The target was a DUF6968 domain-containing protein from Polyangium.

Target sequence: MKAKSKTPVKKLPPSWIAEREYTRLDVPGRVVVRIGCPEPDPIKSAHGEVWRCPLQIEGLDLTQIEDLRLDKDAPLFGYGVDSMDALKNAFRSIHVLLKRHGTPLRWERTQEETFGLPVQVPTGYGVEFDRRMEEVINAIDAAISERLRPFYEQMERYEARRKARKKPRTE

Starting nanobody, numbered sequentially rather than by an antibody scheme: QVQLVESGGGLVQSGDSLRLSCTASGRTFGIYLMGWYRQAPGKRRELVADITYSGRTNYADSVKGRFTISRDNTKDTVYLQMNSLKPEDTAVYYCNAFDLNQDGDYWGKGTQVTVSS

In silico complex, binder last:
């Protein structure tokens, strides 16, 4: 029996294109975040064509975020002016939801509590603003790297000594 | 950025009705939550009503049954119908919008509602 209908069914299919798993640090359990394929928003806007990107957070009760009054099983989306913008905003929305929920999470294979998602930098103010923002971010990164340099140098010396003990001395 | 413009405030008598409107302009895609807060002199700003993108409403106990919030997503506009106004409803009413993508609230400049006895 064919599953196709004459009218496309507009629902949120679980055709996820990306996911990440976290370990909860407050109670035993895991959280999975997912991103779906961007699609045109069926709700018309005064601002013209709008795109939405499905997202999901499984393993957290998002209704606990009181200010948002999210429905338990309601679909969630990132919105944008095109599919790329909507996809970017889906990552942003996941970040915001995790942050607002406040449950401590560890991204697998790290020792630190982190979401591992990009921090938002304002866009749309033009190339000169973007360049200046990159300069600020690079300066912060350099300052952090300087603070951590003794630690990294210690680890490099440890790894070099490990590899020297394991490396065959045939040449 | 998003800008919010309120309208509809004024001076009315106890028992009268007013309708507030607030229109969002600028980059308004997917504003998840819109609503109204009020602040009377010497008091904290308090939630009056809000409404989600899907139309779910929430009201402060003090206004339930008298106020109705509604939203037109095609115009990025939220409305507050205020019936059976009382002197204690006198306040500056602020429009609020929350954009999930930006993790930020936007606020209007407010509109004065004064209810005389």
């Amino acid at each position: 029996m064919k599953a196709k209908s004459k009218t496309p069914v507009k629902k949120l299919p679980p055709s996820w294109i990306a996911e990440r798993e976290y370990t909860r640090l407050d109670v035993p359990g895991r959280v999975v975040v997912r991103i779906g394929c961007p699609e045109p928003d069926p709700i018309k806007s005064a601002h013209g064509e709008v795109w939405r990107c499905p997202l999901q957070i499984e393993g957290l009760d998002l209704t606990q975020i009181e200010d948002l009054r999210l429905d338990k099983d309601a679909p969630l989306f990132g919105y944008g002016v095109d599919s790329m913008d909507a996809l970017k905003n889906a990552f942003r929305s996941i970040h915001v939801l995790l942050k607002r929920h406040g449950t401590p999470l560890r991204w697998e294979r790290t020792q630190e509590e982190t979401f591992g998602l990009p921090v938002q930098v304002p866009t749309g103010y033009g190339v000169e603003f973007d360049r200046r923002m990159e300069e600020v971010i690079n300066a912060i990164d350099a300052a952090i790297s300087e603070r951590l340099r003794p630690f990294y140098e210690q680890m490099e010396r440890y790894e070099a000594r490990r590899k020297a003990r394991k490396k065959p001395r045939t040449e | 950025q998003v800008q919010l413009v309120e309208s509809g405030g004024g001076l009315v008598q106890s028992g009268d009705s007013l309708r507030l409107s607030c229109t969002a302009s600028g980059r308004t895609f997917g504003i998840y939550l819109m609503g109204w807060y009020r602040q009377a002199p010497g008091k904290r700003r308090e939630l009056v009503a809000d409404i989600t993108y899907s139309g779910r409403t929430n009201y402060a106990d003090s206004v339930k049954g008298r106020f109705t919030i509604s939203r037109d997503n095609t115009k990025d506009t939220v409305y507050l119908q205020m019936n059976s106004l009382k002197p204690e409803d006198t306040a500056v009413y602020y429009c609020n919008a929350f954009d999930l993508n930006q993790d930020g609230d936007y606020w209007g400049k407010g509109t004065q509602v004064t209810v005389s006895s």

All structures and binding changes described here were computational predictions, not measurements.

Trial 1 introduced T28->H in CDR1 of the starting design, the initial incumbent. The threonine had hydrogen-bonded to target H47. Predicted binding stayed about where it was. The histidine kept that bond and also rested against H47, so a polar partner seemed sufficient here and the extra ring added little.

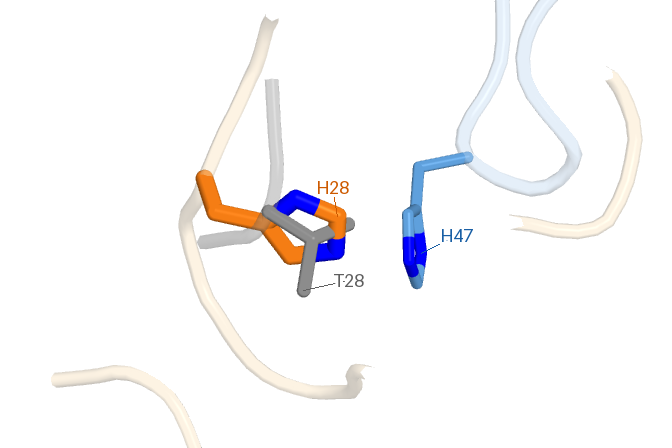
T28->H beside target H47, with the old side chain in gray, the new one in orange and target residues in blue. These views use one predicted model apiece and draw its polar contacts as dashes; the discussion ignores those that don't recur across predictions.

Trial 2 tested L100->F in CDR3, where the leucine lay against the target's helical residues S93, V96 and L97. With it installed, the nanobody was predicted to be a roughly equivalent binder. The ring additionally reached target L68, but hydrogen bonds from binder T74 to target A46 and binder N101 to target S93 disappeared, perhaps cancelling the gain.

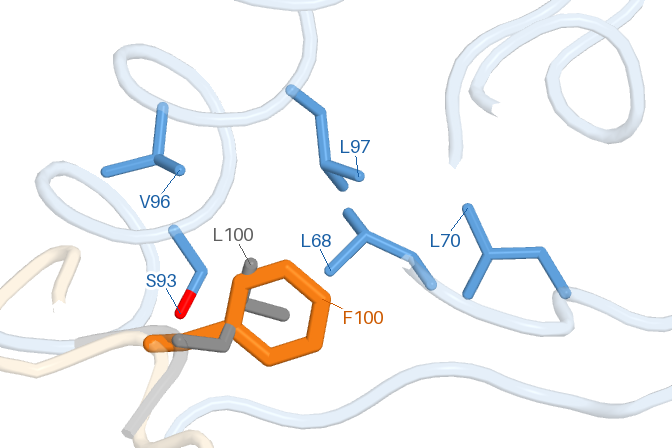
L100->F with target L68, L70, S93, V96 and L97.

Trial 3 made F29->Y in CDR1, at a ring that touched target V50 and V81. The variant was expected to bind about as avidly as the incumbent. Tyrosine extended the contact to target Y79 and G80, but its hydroxyl found no hydrogen-bond partner on the target, which may explain the lack of benefit.

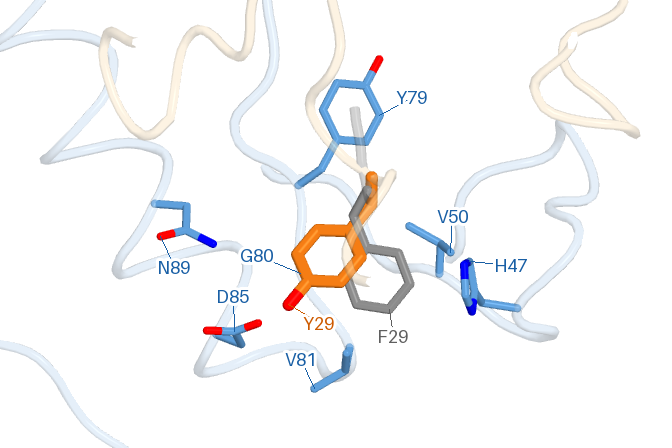
F29->Y with target V50, Y79, G80 and V81.

Trial 4 combined F98->L/N101->R/D103->V in CDR3. F98 had contacted target L68 and R100. N101 had touched target N89 and hydrogen-bonded to S93 and the Y79 backbone, while D103 had touched target V96 and formed salt bridges with K99 and R100. Predicted binding got worse, and the complex could not be modelled reliably. Removing an acid and adding a base near a positively charged helix was plausibly unfavorable, but no mutation could be blamed individually.

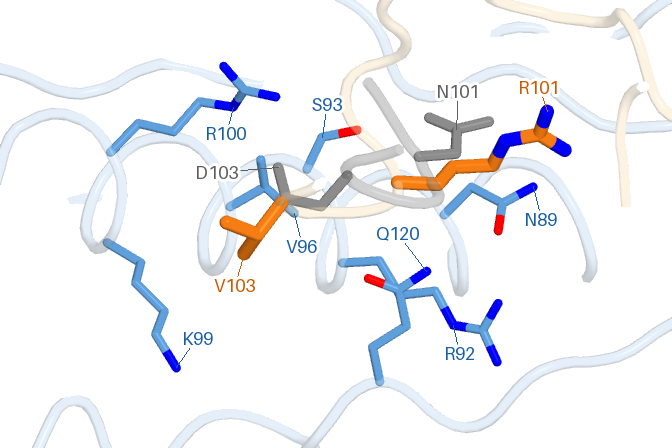
N101->R/D103->V with target N89, R92, S93, V96, K99 and R100.

Trial 5 replaced the CDR1 phenylalanine lying against target V50 and V81 through F29->I. The result was a superior predicted binder and became the incumbent. Isoleucine contacted target H47, Y79, G80 and V81, although binder R56 lost its salt bridge to target D71 and binder T74 its backbone bond to target A46. A compact, branched hydrophobe apparently fitted this patch better than either aromatic ring.

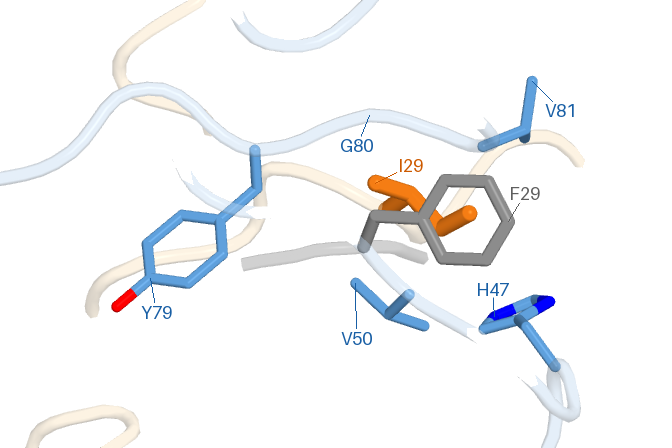
F29->I with target H47, V50, Y79, G80 and V81.

Trial 6 tested N101->Y alone, at the CDR3 asparagine that engaged target N89, S93 and the Y79 backbone. The variant was expected to bind about as avidly as the incumbent, which was retained. Tyrosine preserved the Y79 bond, lay against target N89 and R92, and hydrogen-bonded to R92 through its own backbone. Losing the S93 bond, along with that from binder Q102 to target Q120, may have offset these additions.

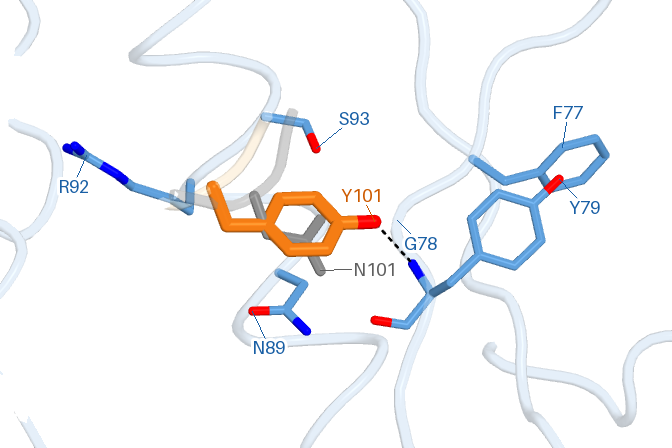
N101->Y with target F77, G78, Y79, N89, R92 and S93.

Trial 7 combined Y32->H/F98->Y/N101->Y. In CDR1, Y32 had touched target L70 and hydrogen-bonded to the L68 and R69 backbone. In CDR3, F98 had contacted target L68 and R100, and N101 target Y79, N89 and S93. Predicted binding improved, and all three mutations were carried forward. H32 rested on target L68 and bonded to its backbone, Y98 added a hydrogen bond to target R100, and Y101 behaved as in trial 6. Since N101->Y alone had been neutral, the gain probably required at least one of the other mutations.

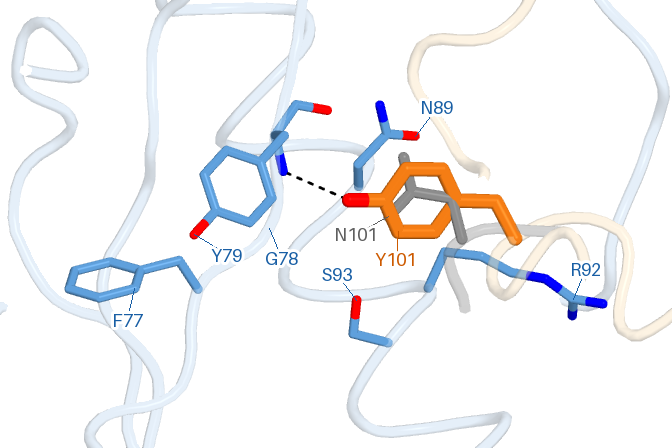
N101->Y, as modelled in trial 7, with target Y79, N89, R92 and S93.

Trial 8 introduced D103->W, replacing the CDR3 aspartate that touched target V96 and paired with K99 and R100. With it installed, the nanobody was predicted to be a far inferior binder. Tryptophan spread over target L68, S93, V96 and L97, but the salt bridges vanished, and binder H32, Y98 and L100 each lost packing contacts. The large ring probably disturbed its neighbors while leaving the target's basic residues uncompensated.

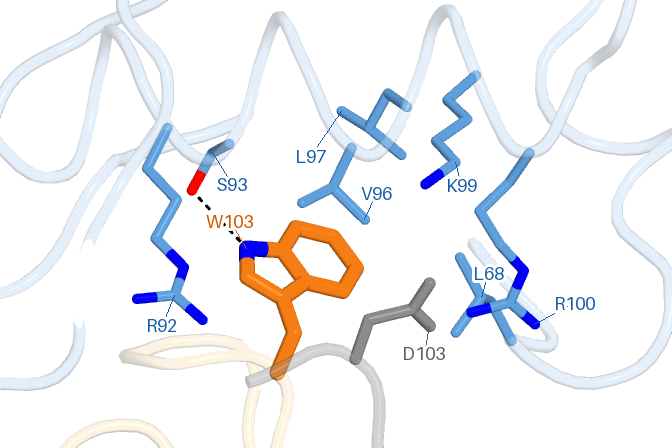
D103->W with target L68, S93, V96, L97, K99 and R100.

Trial 9 made Y53->R in CDR2, where the tyrosine leaned on target I43. The variant was expected to bind more avidly than the incumbent and replaced it. Arginine formed a salt bridge with target D41 and lay against Y79. Its long, positively charged side chain seemingly exploited an acidic loop residue that tyrosine had left unengaged.

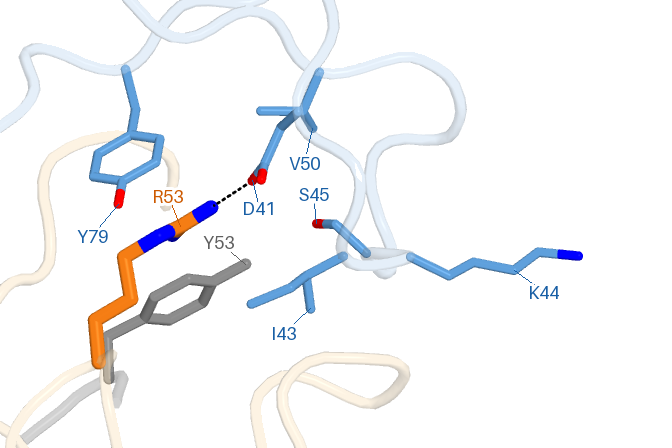
Y53->R with target D41, I43, V50 and Y79.

Trial 10 combined I29->T/L100->I/Y101->M. In the incumbent, I29 contacted target H47, V50, Y79 and G80, and L100 contacted target S93 and V96. Y101 lay against target N89 and R92, with hydrogen bonds to R92 and the Y79 backbone. Predicted binding got much worse. T29 only grazed its patch, I100 kept the helix contacts and added target L97, and M101 stayed on target N89 and R92 without the hydrogen bonds. The losses at positions 29 and 101 were plausible causes, but their effects could not be separated.

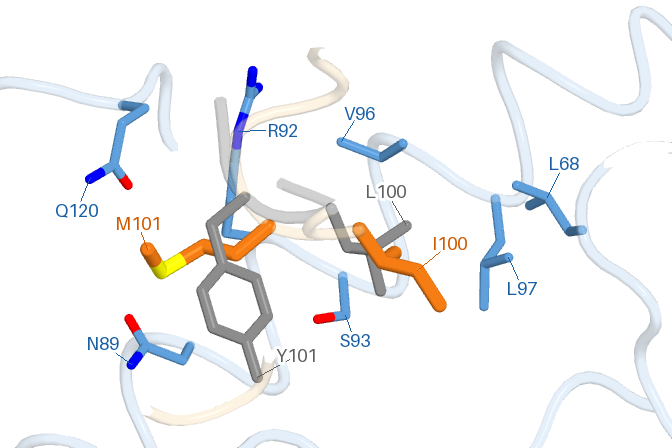
L100->I/Y101->M with target N89, R92, S93, V96 and L97.

Trial 11 tested Y98->Q in CDR3, where the tyrosine contacted target L68 and R100 and hydrogen-bonded to the latter. The result was a much weaker predicted binder. Glutamine bonded to the backbone of target D67 instead, and binder H32 also lost its packing against L68. The site appeared to need a broad aromatic face between the target's leucine and arginine, which a flexible amide could not supply.

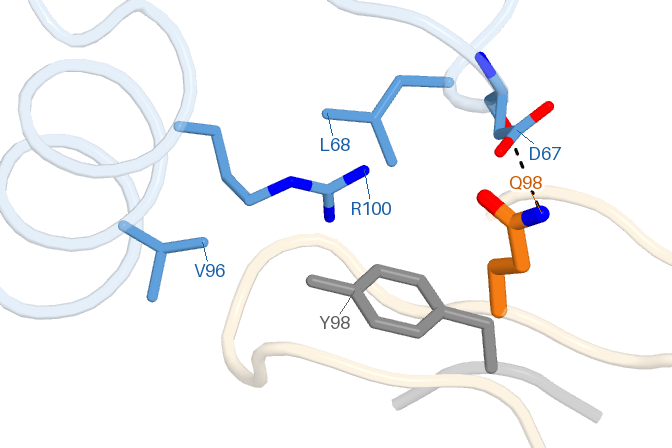
Y98->Q with target D67, L68, V96 and R100.

Trial 12 made D103->G, removing the side chain that touched target V96 and formed salt bridges with K99 and R100. The variant was expected to bind less avidly than the incumbent. Glycine made only marginal contact with V96, and binder Y98 no longer rested against target R100. Because both a very small and a very large neutral replacement had fared poorly, the negative charge itself probably mattered.

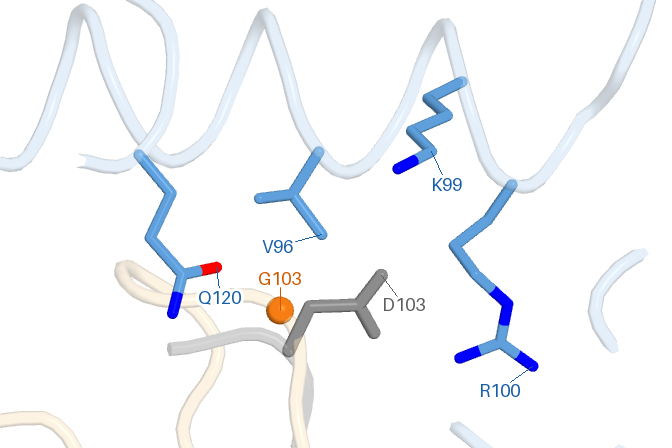
D103->G with target V96, K99, R100 and Q120.

Trial 13 introduced D50->E in CDR2, at an aspartate that paired with target R69. Predicted binding declined. Glutamate kept the salt bridge and added packing against R69, while framework residue N73 lost its backbone hydrogen bond to target A46. The longer side chain may have shifted the binder slightly, although the local contacts did not explain the decline.

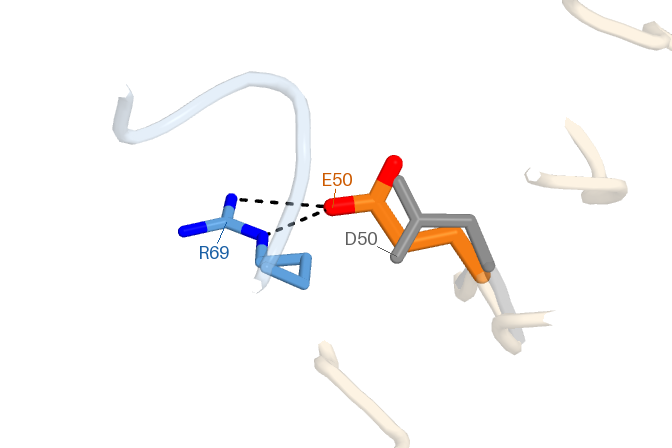
D50->E with target R69.

Trial 14 tested R27->Q in CDR1. The arginine had formed a salt bridge with target D85 while sitting close to the like-charged K88. With glutamine installed, the nanobody was predicted to be an essentially equivalent binder, and the incumbent stood. Q27 hydrogen-bonded to the backbone of target T123. That bond and the relief of repulsion presumably balanced the lost ion pair.

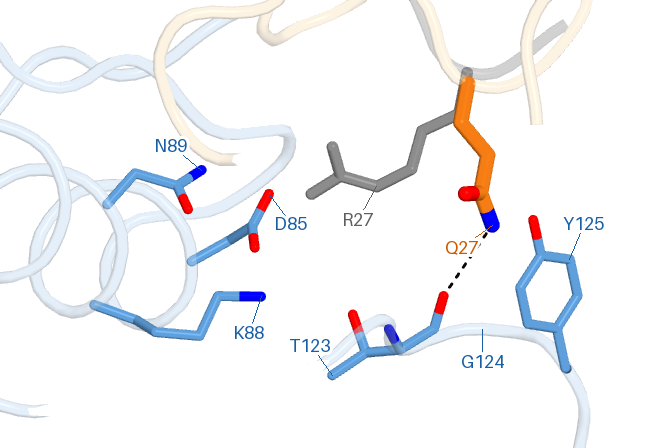
R27->Q with target D85, K88 and T123.

Trial 15 made Y101->F, at the CDR3 tyrosine that lay against target N89 and R92 and bonded to R92 and the Y79 backbone. The variant was expected to bind less avidly than the incumbent. Phenylalanine contacted target G78, Y79 and N89 and kept the backbone-mediated bond to R92, but the Y79 bond was gone. Binder R56 also lost its bond to the target R69 backbone. The tyrosine hydroxyl thus appeared to contribute something that packing could not replace.

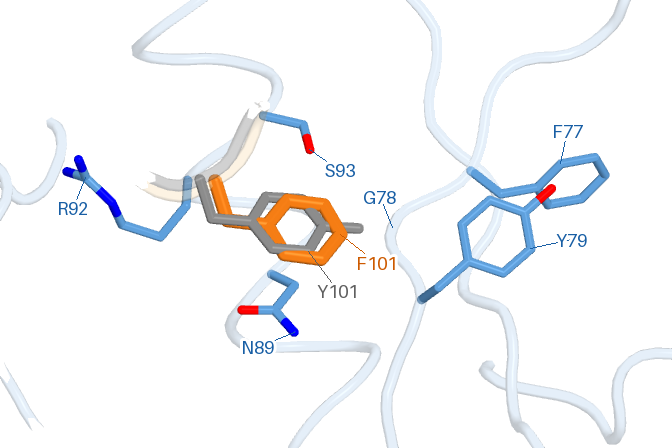
Y101->F with target G78, Y79, N89 and R92.

Trial 16 changed the same tyrosine, with its contacts to target Y79, N89 and R92, through Y101->H. Predicted binding was little changed, and the mutation was not kept. Histidine gave up R92 but hydrogen-bonded to target N89 and the Y79 backbone. Asparagine, tyrosine and histidine all made the Y79 bond, whereas phenylalanine and methionine did not, suggesting that a hydrogen-bonding group mattered more here than ring size.

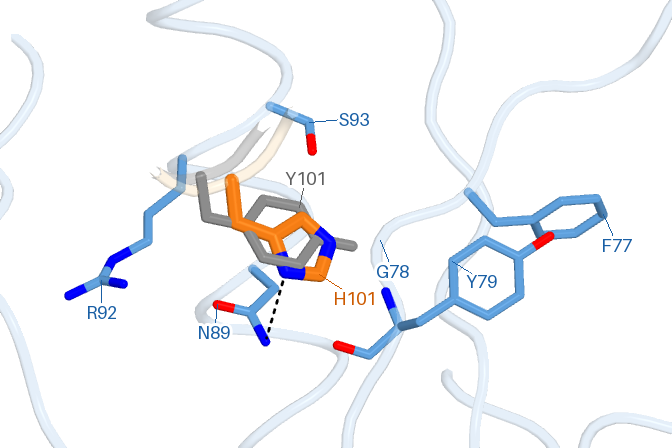
Y101->H with target Y79, N89, R92 and S93.

Trial 17 introduced T52->E in CDR2, where the threonine rested against target R69. The result was an inferior predicted binder. Glutamate only brushed target L68, R69 and L70 and formed no salt bridge. With binder D50 already paired to R69, another acid probably sacrificed a close contact without gaining a partner.

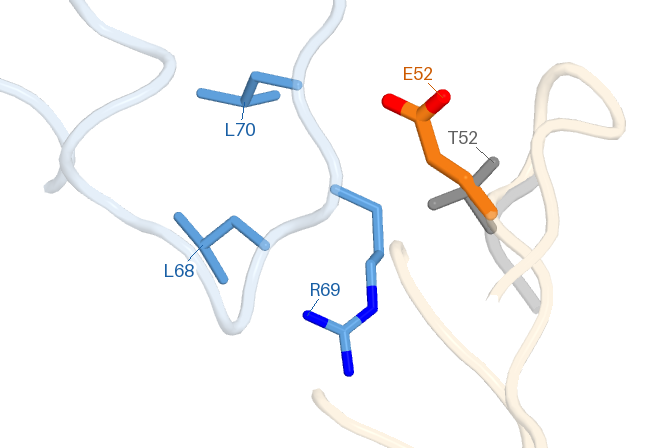
T52->E with target L68, R69 and L70.

The best design overall was that of trial 9, carrying F29->I/Y32->H/Y53->R/F98->Y/N101->Y. It was predicted to bind far better than the starting nanobody, with a confidently modelled interface.

Final sequence: QVQLVESGGGLVQSGDSLRLSCTASGRTIGIHLMGWYRQAPGKRRELVADITRSGRTNYADSVKGRFTISRDNTKDTVYLQMNSLKPEDTAVYYCNAYDLYQDGDYWGKGTQVTVSS

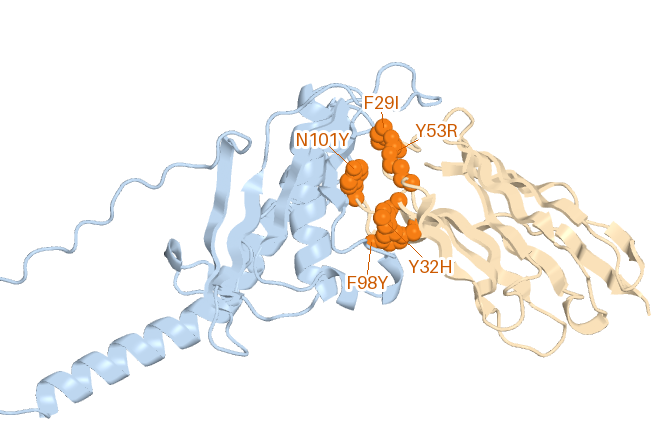
The whole final complex, with the target in pale blue, the binder in pale orange and side chains that differ from the start as orange spheres.

Along the target's helix, the predictions favored an aspartate at binder position 103 facing K99 and R100, an aromatic residue at 98 against L68 and R100, and a hydrophobe at 100 over S93 and V96. Position 101 fared best with a side chain able to hydrogen-bond to the target Y79 backbone. In CDR1, they favored isoleucine at 29 on the patch around target V50, Y79 and G80. Histidine at 32 bonded to the target L68 backbone, though its contribution was never isolated, and positions 27 and 28 tolerated the polar substitutions tried. In CDR2, they favored arginine at 53 for target D41, with a short acid at 50 and threonine at 52 meeting target R69, which binder R56 and N58 also contacted. The changes to avoid were removing the charge at 103, especially for a bulky residue, losing the ring at 98, placing a purely nonpolar side chain at 101, and putting glutamate at 50 or 52.